Researcher: The target is shikimate kinase from Ekhidna.

Target sequence: MSQKIFLIGLPGAGKTTLGLDLAVDLGVQFVDLDQDIEKAEKCSIREIFELKGEAHFRQLEKYHLEKVINEIDSFVMATGGGTPCFFDNMEVMQKAGTICYINTPIEEIQMRIEKDTTRPLMKTNTLENLLDQRKEWYRRADHTIQKYKELIAVFKS

Starting minibinder: QELPEWKAVFKEENGKDYLFIYKLENGEYELIFKKELDKELQNDMIEIAQALKKEVDMEIVYVN

Here is the predicted structure of the unmutated complex.
């Protein structure tokens, strides 16, 4: 039986690290959607935003999400922070497999971003505002996770 | 015509990638935040900057 697992959550939540660990433990392929886009497009996400803008990136994101779903039978995918929030991507992932929301505390994400800086970003509210905008999509996940122990427990018993 | 209140600059210097954030203060941009970026952090910070631009008067600039 195929097993398609999608990790969603805020940028900086740790989806790639947790996804790699899960894929190894389940013996399936790991896919990082951002890296898959860059490999296929032969340019960085920075270059895509610089040259073509966000709207174009979101079209590529949708295209490559669906392509991976159609071409790879089993995987753990780390998605971008915005992936579930655009087009019908959340519905596409829900129909294809299991969605885990990586609900890393905002304070932990903030500390990663501001590590080794001389001044904090403008407000601590930026990530909270982003979460408020996106939580309707994130709440639709099949599972909400904060620790790897919780994540692996969903799939191994 | 009007200068944006905030400027986020993604820039490569000496083979390393950085994010600089400036705030307009008394007619001049003051550096508020500087962070060296690895690949994963750069992608995360681009997404965060795009979201922030929707909340505040910010220009995002990419410099090679």
């Amino acid at each position: 039986m195929s097993q398609k697992i999608f990790l969603i959550g805020l940028p900086g939540a740790g989806k790639t690290t947790l996804g790699l660990d899960l894929a190894v433990d389940l013996g399936v392929q790991f896919v990082d959607l951002d890296q898959d886009i860059e490999k296929a497009e032969k340019c960085s996400i920075r270059e895509i935003f610089e040259l073509k803008g966000e709207a174009h990136f979101r079209q590529l994101e949708k295209y490559h999400l669906e392509k991976v779903i159609n071409e790879i039978d089993s995987f753990v995918m780390a998605t971008g922070g915005g992936t579930p929030c655009f087009f019908d991507n959340m519905e596409v992932m829900q129909k294809a497999g299991t969605i885990c929301y990586i609900n890393t505390p905002i304070e932990e994400i903030q500390m990663r971003i501001e590590k080794d800086t001389t001044r904090p970003l403008m407000k601590t509210n930026t990530l909270e505002n982003l979460l408020d905008q996106r939580k309707e999509w994130y709440r639709r996940a099949d599972h909400t996770i904060q620790k790897y122990k919780e994540l692996i427990a969903v799939f191994k018993s | 015509q009007e200068l944006p209140e905030w400027k986020a600059v993604f820039k490569e210097e000496n083979g390393k990638d950085y994010l600089f954030i400036y705030k307009l203060e008394n007619g001049e941009y003051e550096l508020i935040f500087k962070k060296e970026l690895d690949k994963e952090l750069q992608n995360d910070m681009i997404e965060i900057a795009q979201a922030l631009k929707k909340e505040v008067d910010m220009e995002i600039v990419y410099v090679n």

Modeller: All structures and outcomes discussed here are computed predictions, unverified by measurement.

Researcher: Binder Lys54 forms a salt bridge with target Glu54, and binder Tyr62 rests against target Arg46, Phe49 and Glu50. Is K54R+Y62H expected to increase affinity?

Modeller: No; a large decrease is expected, so the starting design remains the parent sequence. The variant has no reliable placement on the target. Histidine may cover that patch less well than tyrosine, but either change could be responsible.

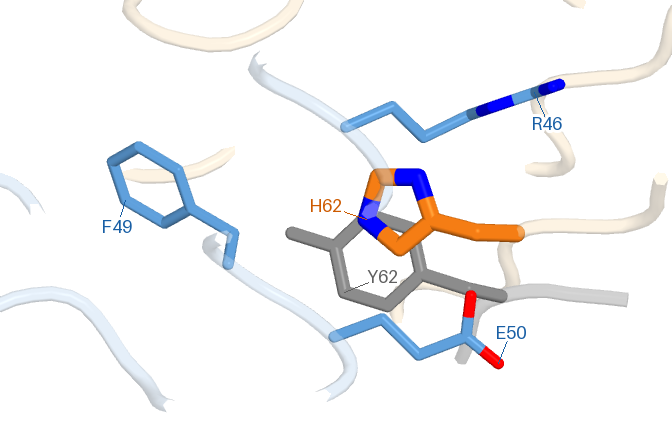
Y62H beside target Arg46, Phe49 and Glu50, with the old side chain gray, the new one orange and target residues blue. Throughout, dashed lines are the polar contacts of just the one model drawn; the text counts only contacts that most of the models share.

Researcher: Binder Phe10, in the first strand, makes a backbone hydrogen bond to target Arg46. Is F10K a gain-of-affinity substitution?

Modeller: No, predicted affinity falls sharply, and the binding geometry becomes uncertain. Lysine has the same backbone, so the ring probably matters for supporting the binder's own fold.

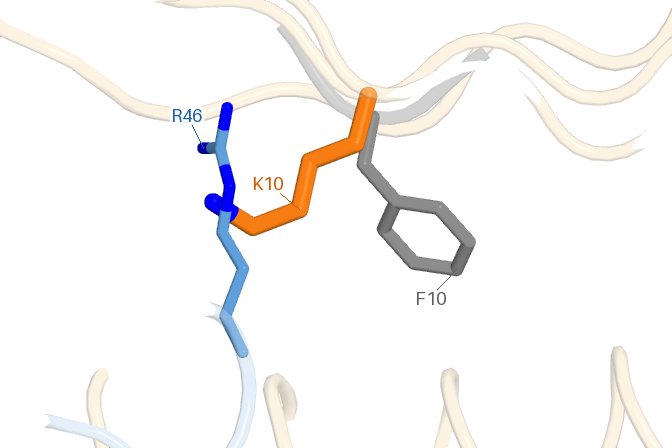
F10K overlaid on the parent's pose, near target Arg46.

Researcher: Binder Glu30 pairs with target Arg119. On the binder's helix, Glu47 bridges to target Arg58 and Arg134, touches Pro11 and Gly81, and hydrogen-bonds to the Gly82 backbone. Is E30S+E47D affinity-enhancing, affinity-reducing or affinity-neutral?

Modeller: Affinity-enhancing, as modelled, and both changes enter the parent sequence. Ser30 has no stable contact, while Asp47 keeps both salt bridges and the hydrogen bond. Binder Leu52 gains target Leu130, though binder Lys35 and Ile48 lose contacts. The shorter acid may fit the arginine pair better, but neither change is isolated.

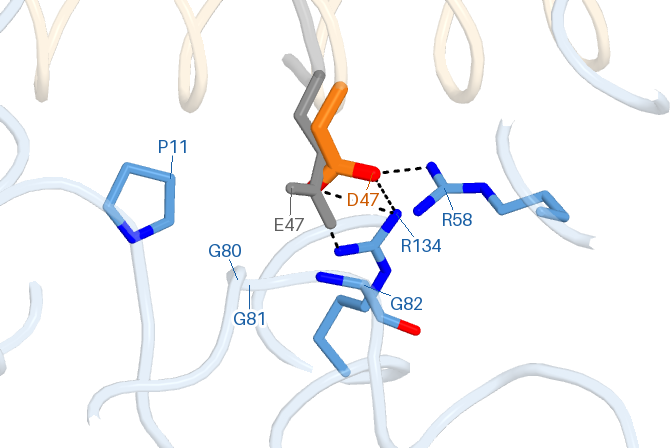
E47D among target Pro11, Arg58, Gly82 and Arg134.

Researcher: Binder Glu12 grazes target Arg46, and Leu52 on the binder's helix lies against target Leu130. Should E12L+L52R increase affinity?

Modeller: No; a large decrease is expected, with no dependable docking arrangement. A charged arginine plausibly suits the hydrophobic Leu130 patch poorly, although E12L may contribute.

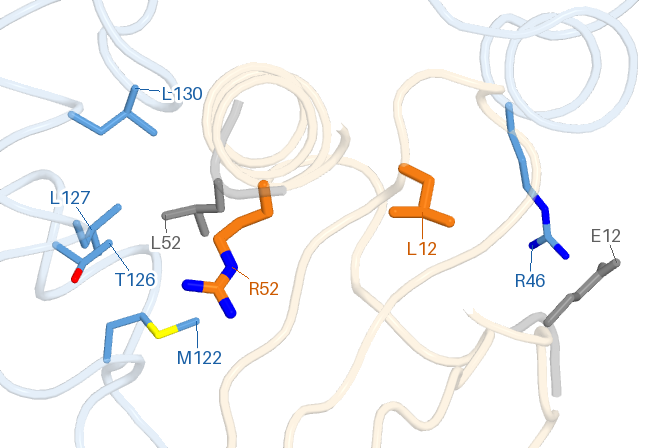
E12L+L52R overlaid on the parent's pose, with target Arg46, Met122, Thr126, Leu127 and Leu130.

Researcher: Returning to binder Phe10 and its backbone bond to target Arg46, does F10Y bring a gain of affinity?

Modeller: No, it greatly reduces predicted affinity. Tyr10 only brushes Arg46, and binder Lys39 loses its salt bridge to target Glu38. Since lysine also fares badly, this position may need a wholly nonpolar side chain to seat the strand.

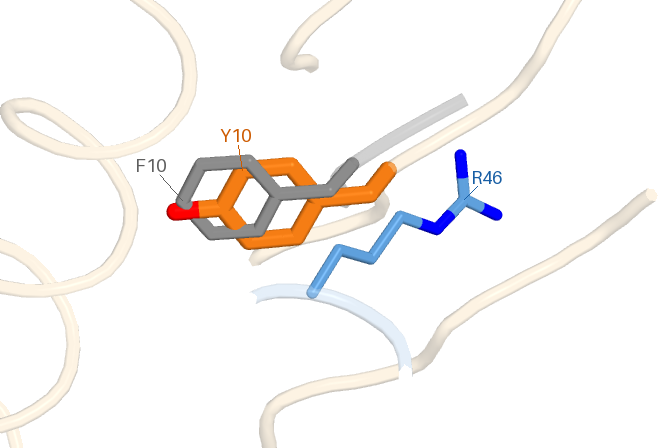
F10Y beside target Arg46.

Researcher: Binder Leu31 has no lasting target contact, while Asn43 on the helix touches target Ile45. How would you categorise L31A+N43D?

Modeller: Strongly affinity-reducing in the prediction. Asp43 still touches Ile45 but sits near target Asp34 and Glu38, which probably repel it. Binder Asp17 also loses its bridge to target Arg46. Trimming Leu31 could separately loosen the fold.

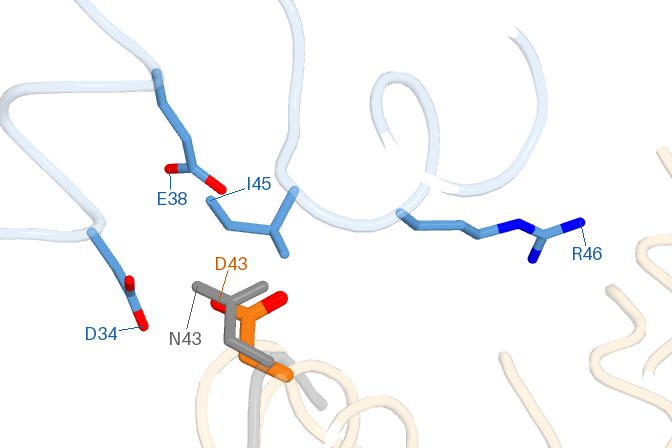
N43D with target Asp34, Glu38, Ile45 and Arg46.

Researcher: Binder Lys35 hydrogen-bonds to the backbone of target Arg112. In the binder's fourth strand, Tyr62 covers target Arg46, Phe49 and Glu50, and neighbouring Val63 makes a backbone bond to that arginine. Is K35Y+Y62N+V63W expected to raise affinity?

Modeller: No; a steep drop is expected, and the binder cannot be placed with confidence. Losing the ring at 62 or crowding the strand with tryptophan could explain it, but the three effects cannot be separated.

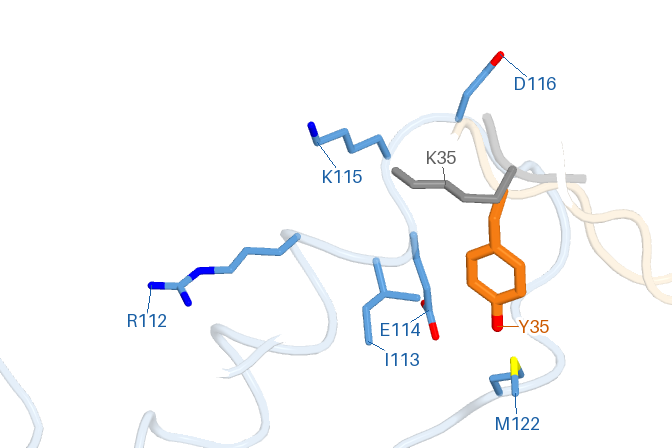
K35Y near target Arg112 through Asp116 and Met122.

Researcher: Is K35D alone, replacing the binder lysine that bonds to target Arg112, a gain-of-affinity substitution?

Modeller: No, predicted affinity is about the same, and the parent sequence keeps lysine. Asp35 only skims target Ile113, Glu114 and Lys115, suggesting that the lysine's hydrogen bond adds little.

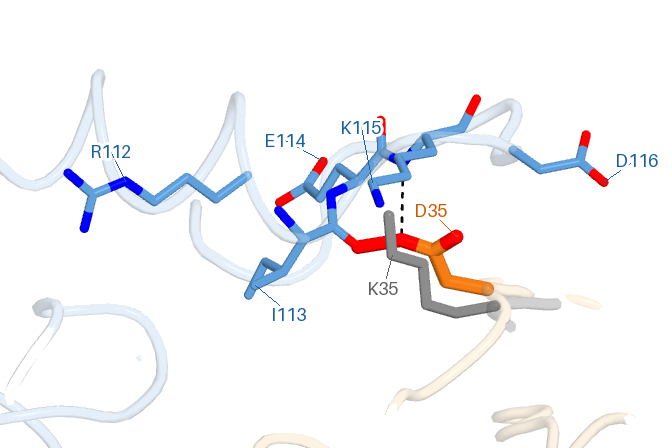
K35D alongside target Arg112 through Asp116.

Researcher: Binder Leu3 has no stable target contact, Glu55 lightly touches target Thr126 and Gln133, and binder Tyr62 covers target Arg46, Phe49 and Glu50. Which category fits L3P+E55I+Y62F?

Modeller: Affinity-reducing, by prediction. Phe62 keeps the same partners, Ile55 meets target Gln133, and Pro3 stays unengaged. Among other shifts, binder Asp47 loses its bond to target Gly82, and binder Leu52 leaves target Leu130. Those losses may matter, but which change causes them is unclear.

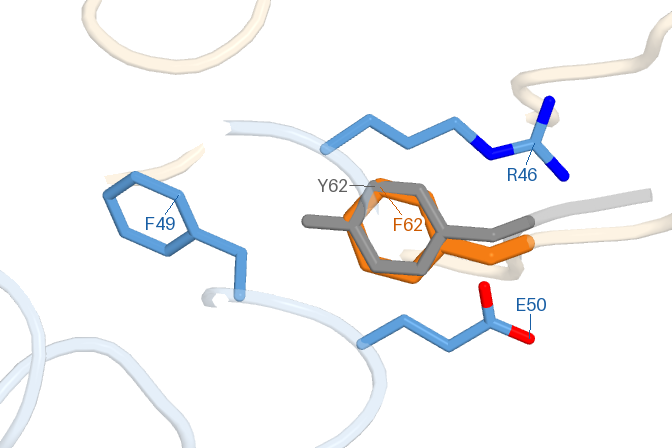
Y62F against target Arg46, Phe49 and Glu50.

Researcher: Gln50 on the binder's helix lies against target Phe49 and Glu54. Is Q50Y expected to increase affinity?

Modeller: Yes, an increase is expected, and Tyr50 joins the parent sequence. It touches the same residues, probably offering target Phe49 a broader, more rigid surface than glutamine does.

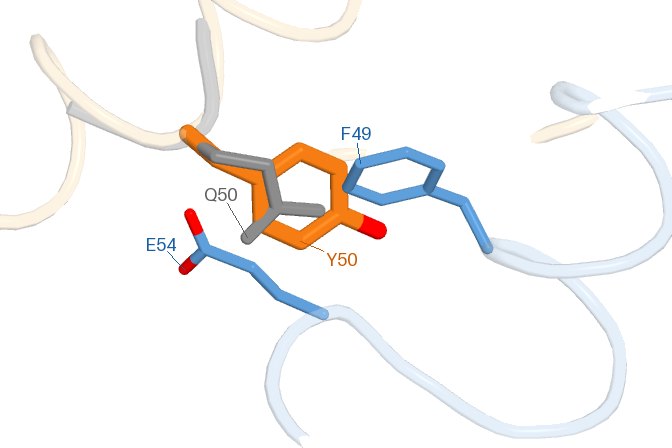
Q50Y with target Phe49 and Glu54.

Researcher: Binder Leu52 contacts target Leu130, and binder Lys54 pairs with target Glu54. Does L52Y+K54A gain affinity?

Modeller: No, modelled affinity is much lower. The binder shifts, Tyr52 meets target Thr126, and Ala54 makes no lasting contact. Binder Tyr50 also leaves target Glu54. Extra bulk at 52 and the missing salt bridge are both plausible causes.

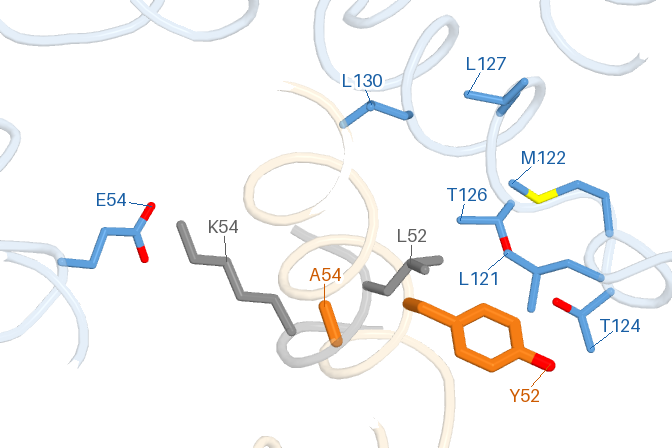
L52Y+K54A with target Glu54, Met122, Thr126, Leu127 and Leu130.

Researcher: Binder Glu12 and Asp17 just reach target Arg46, while binder Gln42 rests against it. How would you categorise E12R+D17E+Q42L?

Modeller: Predicted to be affinity-enhancing, so all three carry forward. Glu17 forms a salt bridge with Arg46, and both Leu42 and Arg12 lie against it, the latter despite their like charges. Binder Lys35, Glu40 and Val56 gain contacts with target Ile113, Thr16 and Thr126, respectively. Glutamate's longer reach and leucine's nonpolar surface may help, but no single change can take the credit.

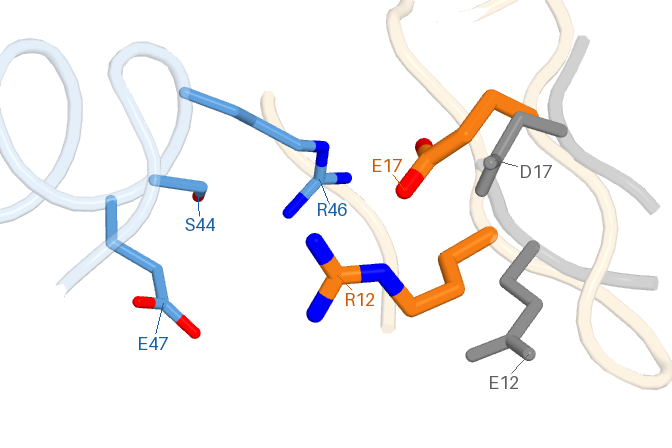
E12R+D17E around target Ser44, Arg46 and Glu47.

Researcher: Binder Glu55 now only grazes target Gln133. Is E55I by itself expected to increase affinity?

Modeller: No; essentially no change is expected, and Glu55 stays. Ile55 reaches target Thr126 and Leu130, but extra packing at this end of the helix seems to bring little net benefit.

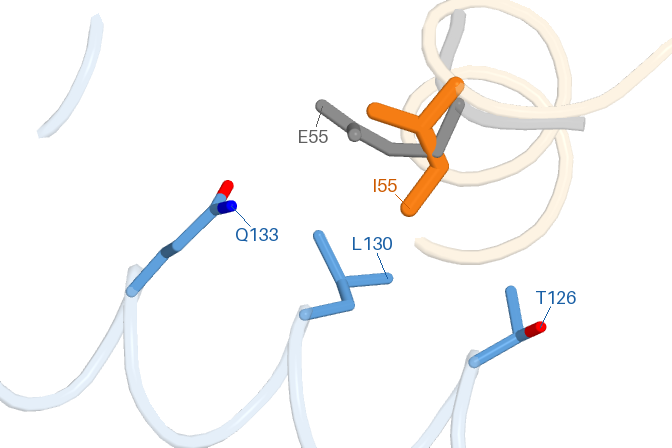
E55I near target Thr126, Leu130 and Gln133.

Researcher: Neither Gln1 at the binder's terminus nor Ala49 in its helix holds a target contact. Is Q1S+A49L a gain-of-affinity pair?

Modeller: No, computed affinity is about level, and neither is kept. Both new residues also stay unengaged, which probably explains it, although binder Leu52 loses contact with target Leu127.

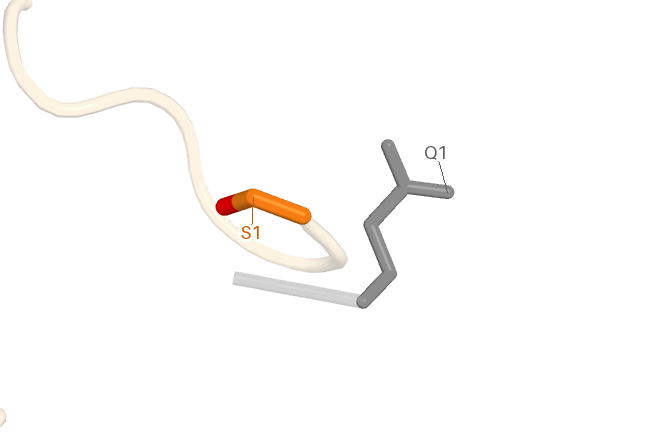
Q1S, with no target residue close enough to draw.

Researcher: Phe33 in the binder's third strand sits against target Ile113, Glu114, Thr117 and Leu121. Binder Asn64 hydrogen-bonds to target Arg46 and Glu50. Which category fits F33M+N64Y?

Modeller: Affinity-reducing, as computed. Met33 only brushes target Ile113, Thr117 and Lys123. Tyr64 lies against target Arg46 and Glu50 but hydrogen-bonds only to the latter. Losing the ring's broad packing at 33 is a likely cause, though N64Y may share the blame.

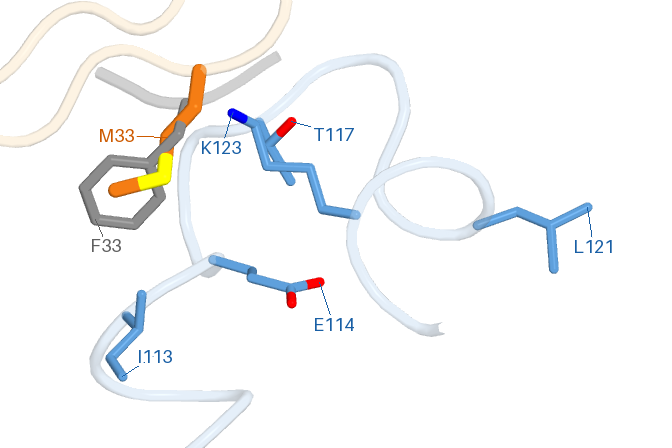
F33M with target Ile113, Glu114, Thr117, Leu121 and Lys123.

Researcher: In the binder's loops, Asn14 has no stable contact and Val56 touches target Thr126. Binder Ile32 skims target Thr117, Arg119 and Leu121. Is N14D+I32E+V56E expected to increase affinity?

Modeller: No; little change is expected, and the parent sequence stands. Glu32 and Glu56 form salt bridges with target Arg119 and Lys123, respectively, and packing around target Met122 grows, while Asp14 stays unengaged. However, binder Phe33 loses target Ile113 and Glu114, and binder Glu40 loses target Thr16. The gains and losses may cancel.

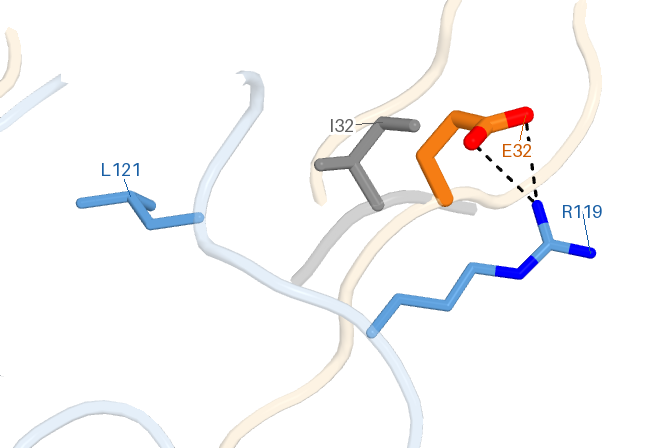
I32E beside target Arg119 and Leu121.

Researcher: Which design is best overall?

Modeller: The one carrying E12R+D17E+E30S+Q42L+E47D+Q50Y, which is predicted to be far better than the start and has a confidently modelled interface.

Final sequence: QELPEWKAVFKRENGKEYLFIYKLENGEYSLIFKKELDKELLNDMIDIAYALKKEVDMEIVYVN

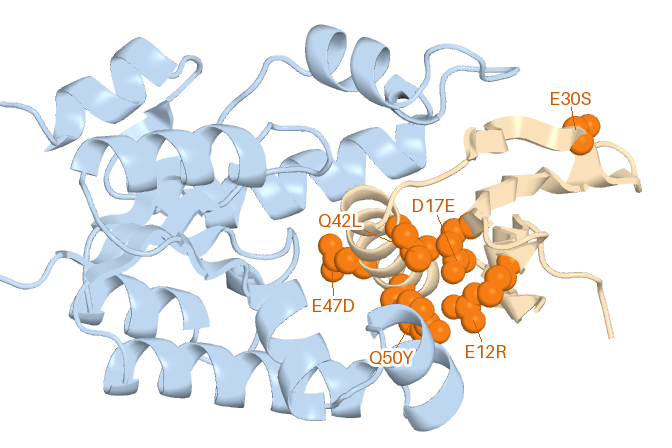
The final complex, with the target pale blue, the binder pale orange and side chains that differ from the start as orange spheres.

Researcher: What does this target want from a binder?

Modeller: The predictions favor surrounding target Arg46. The binder does this with backbone hydrogen bonds from Phe10 and Val63, an acid at 17, a hydrogen-bonding residue at 64, and packing from Leu42, Ile46 and Tyr62.

Along the binder's helix, they favor an acid at 47 for target Arg58 and Arg134, and tyrosine at 50 against target Phe49, the only gain traced to a single change. They also support keeping binder Leu52 against target Leu127 and Leu130, binder Lys54 opposite target Glu54, and the binder's aromatic Phe33 on target Ile113 and Leu121, though that evidence comes from combined changes.

They argue most directly against lysine or tyrosine in place of binder Phe10. Less certainly, they disfavor an acid at 43 near target Asp34 and Glu38, charge or extra bulk at 52, and replacing binder Tyr62. Added contacts at binder positions 32, 55 and 56 bring no clear predicted gain.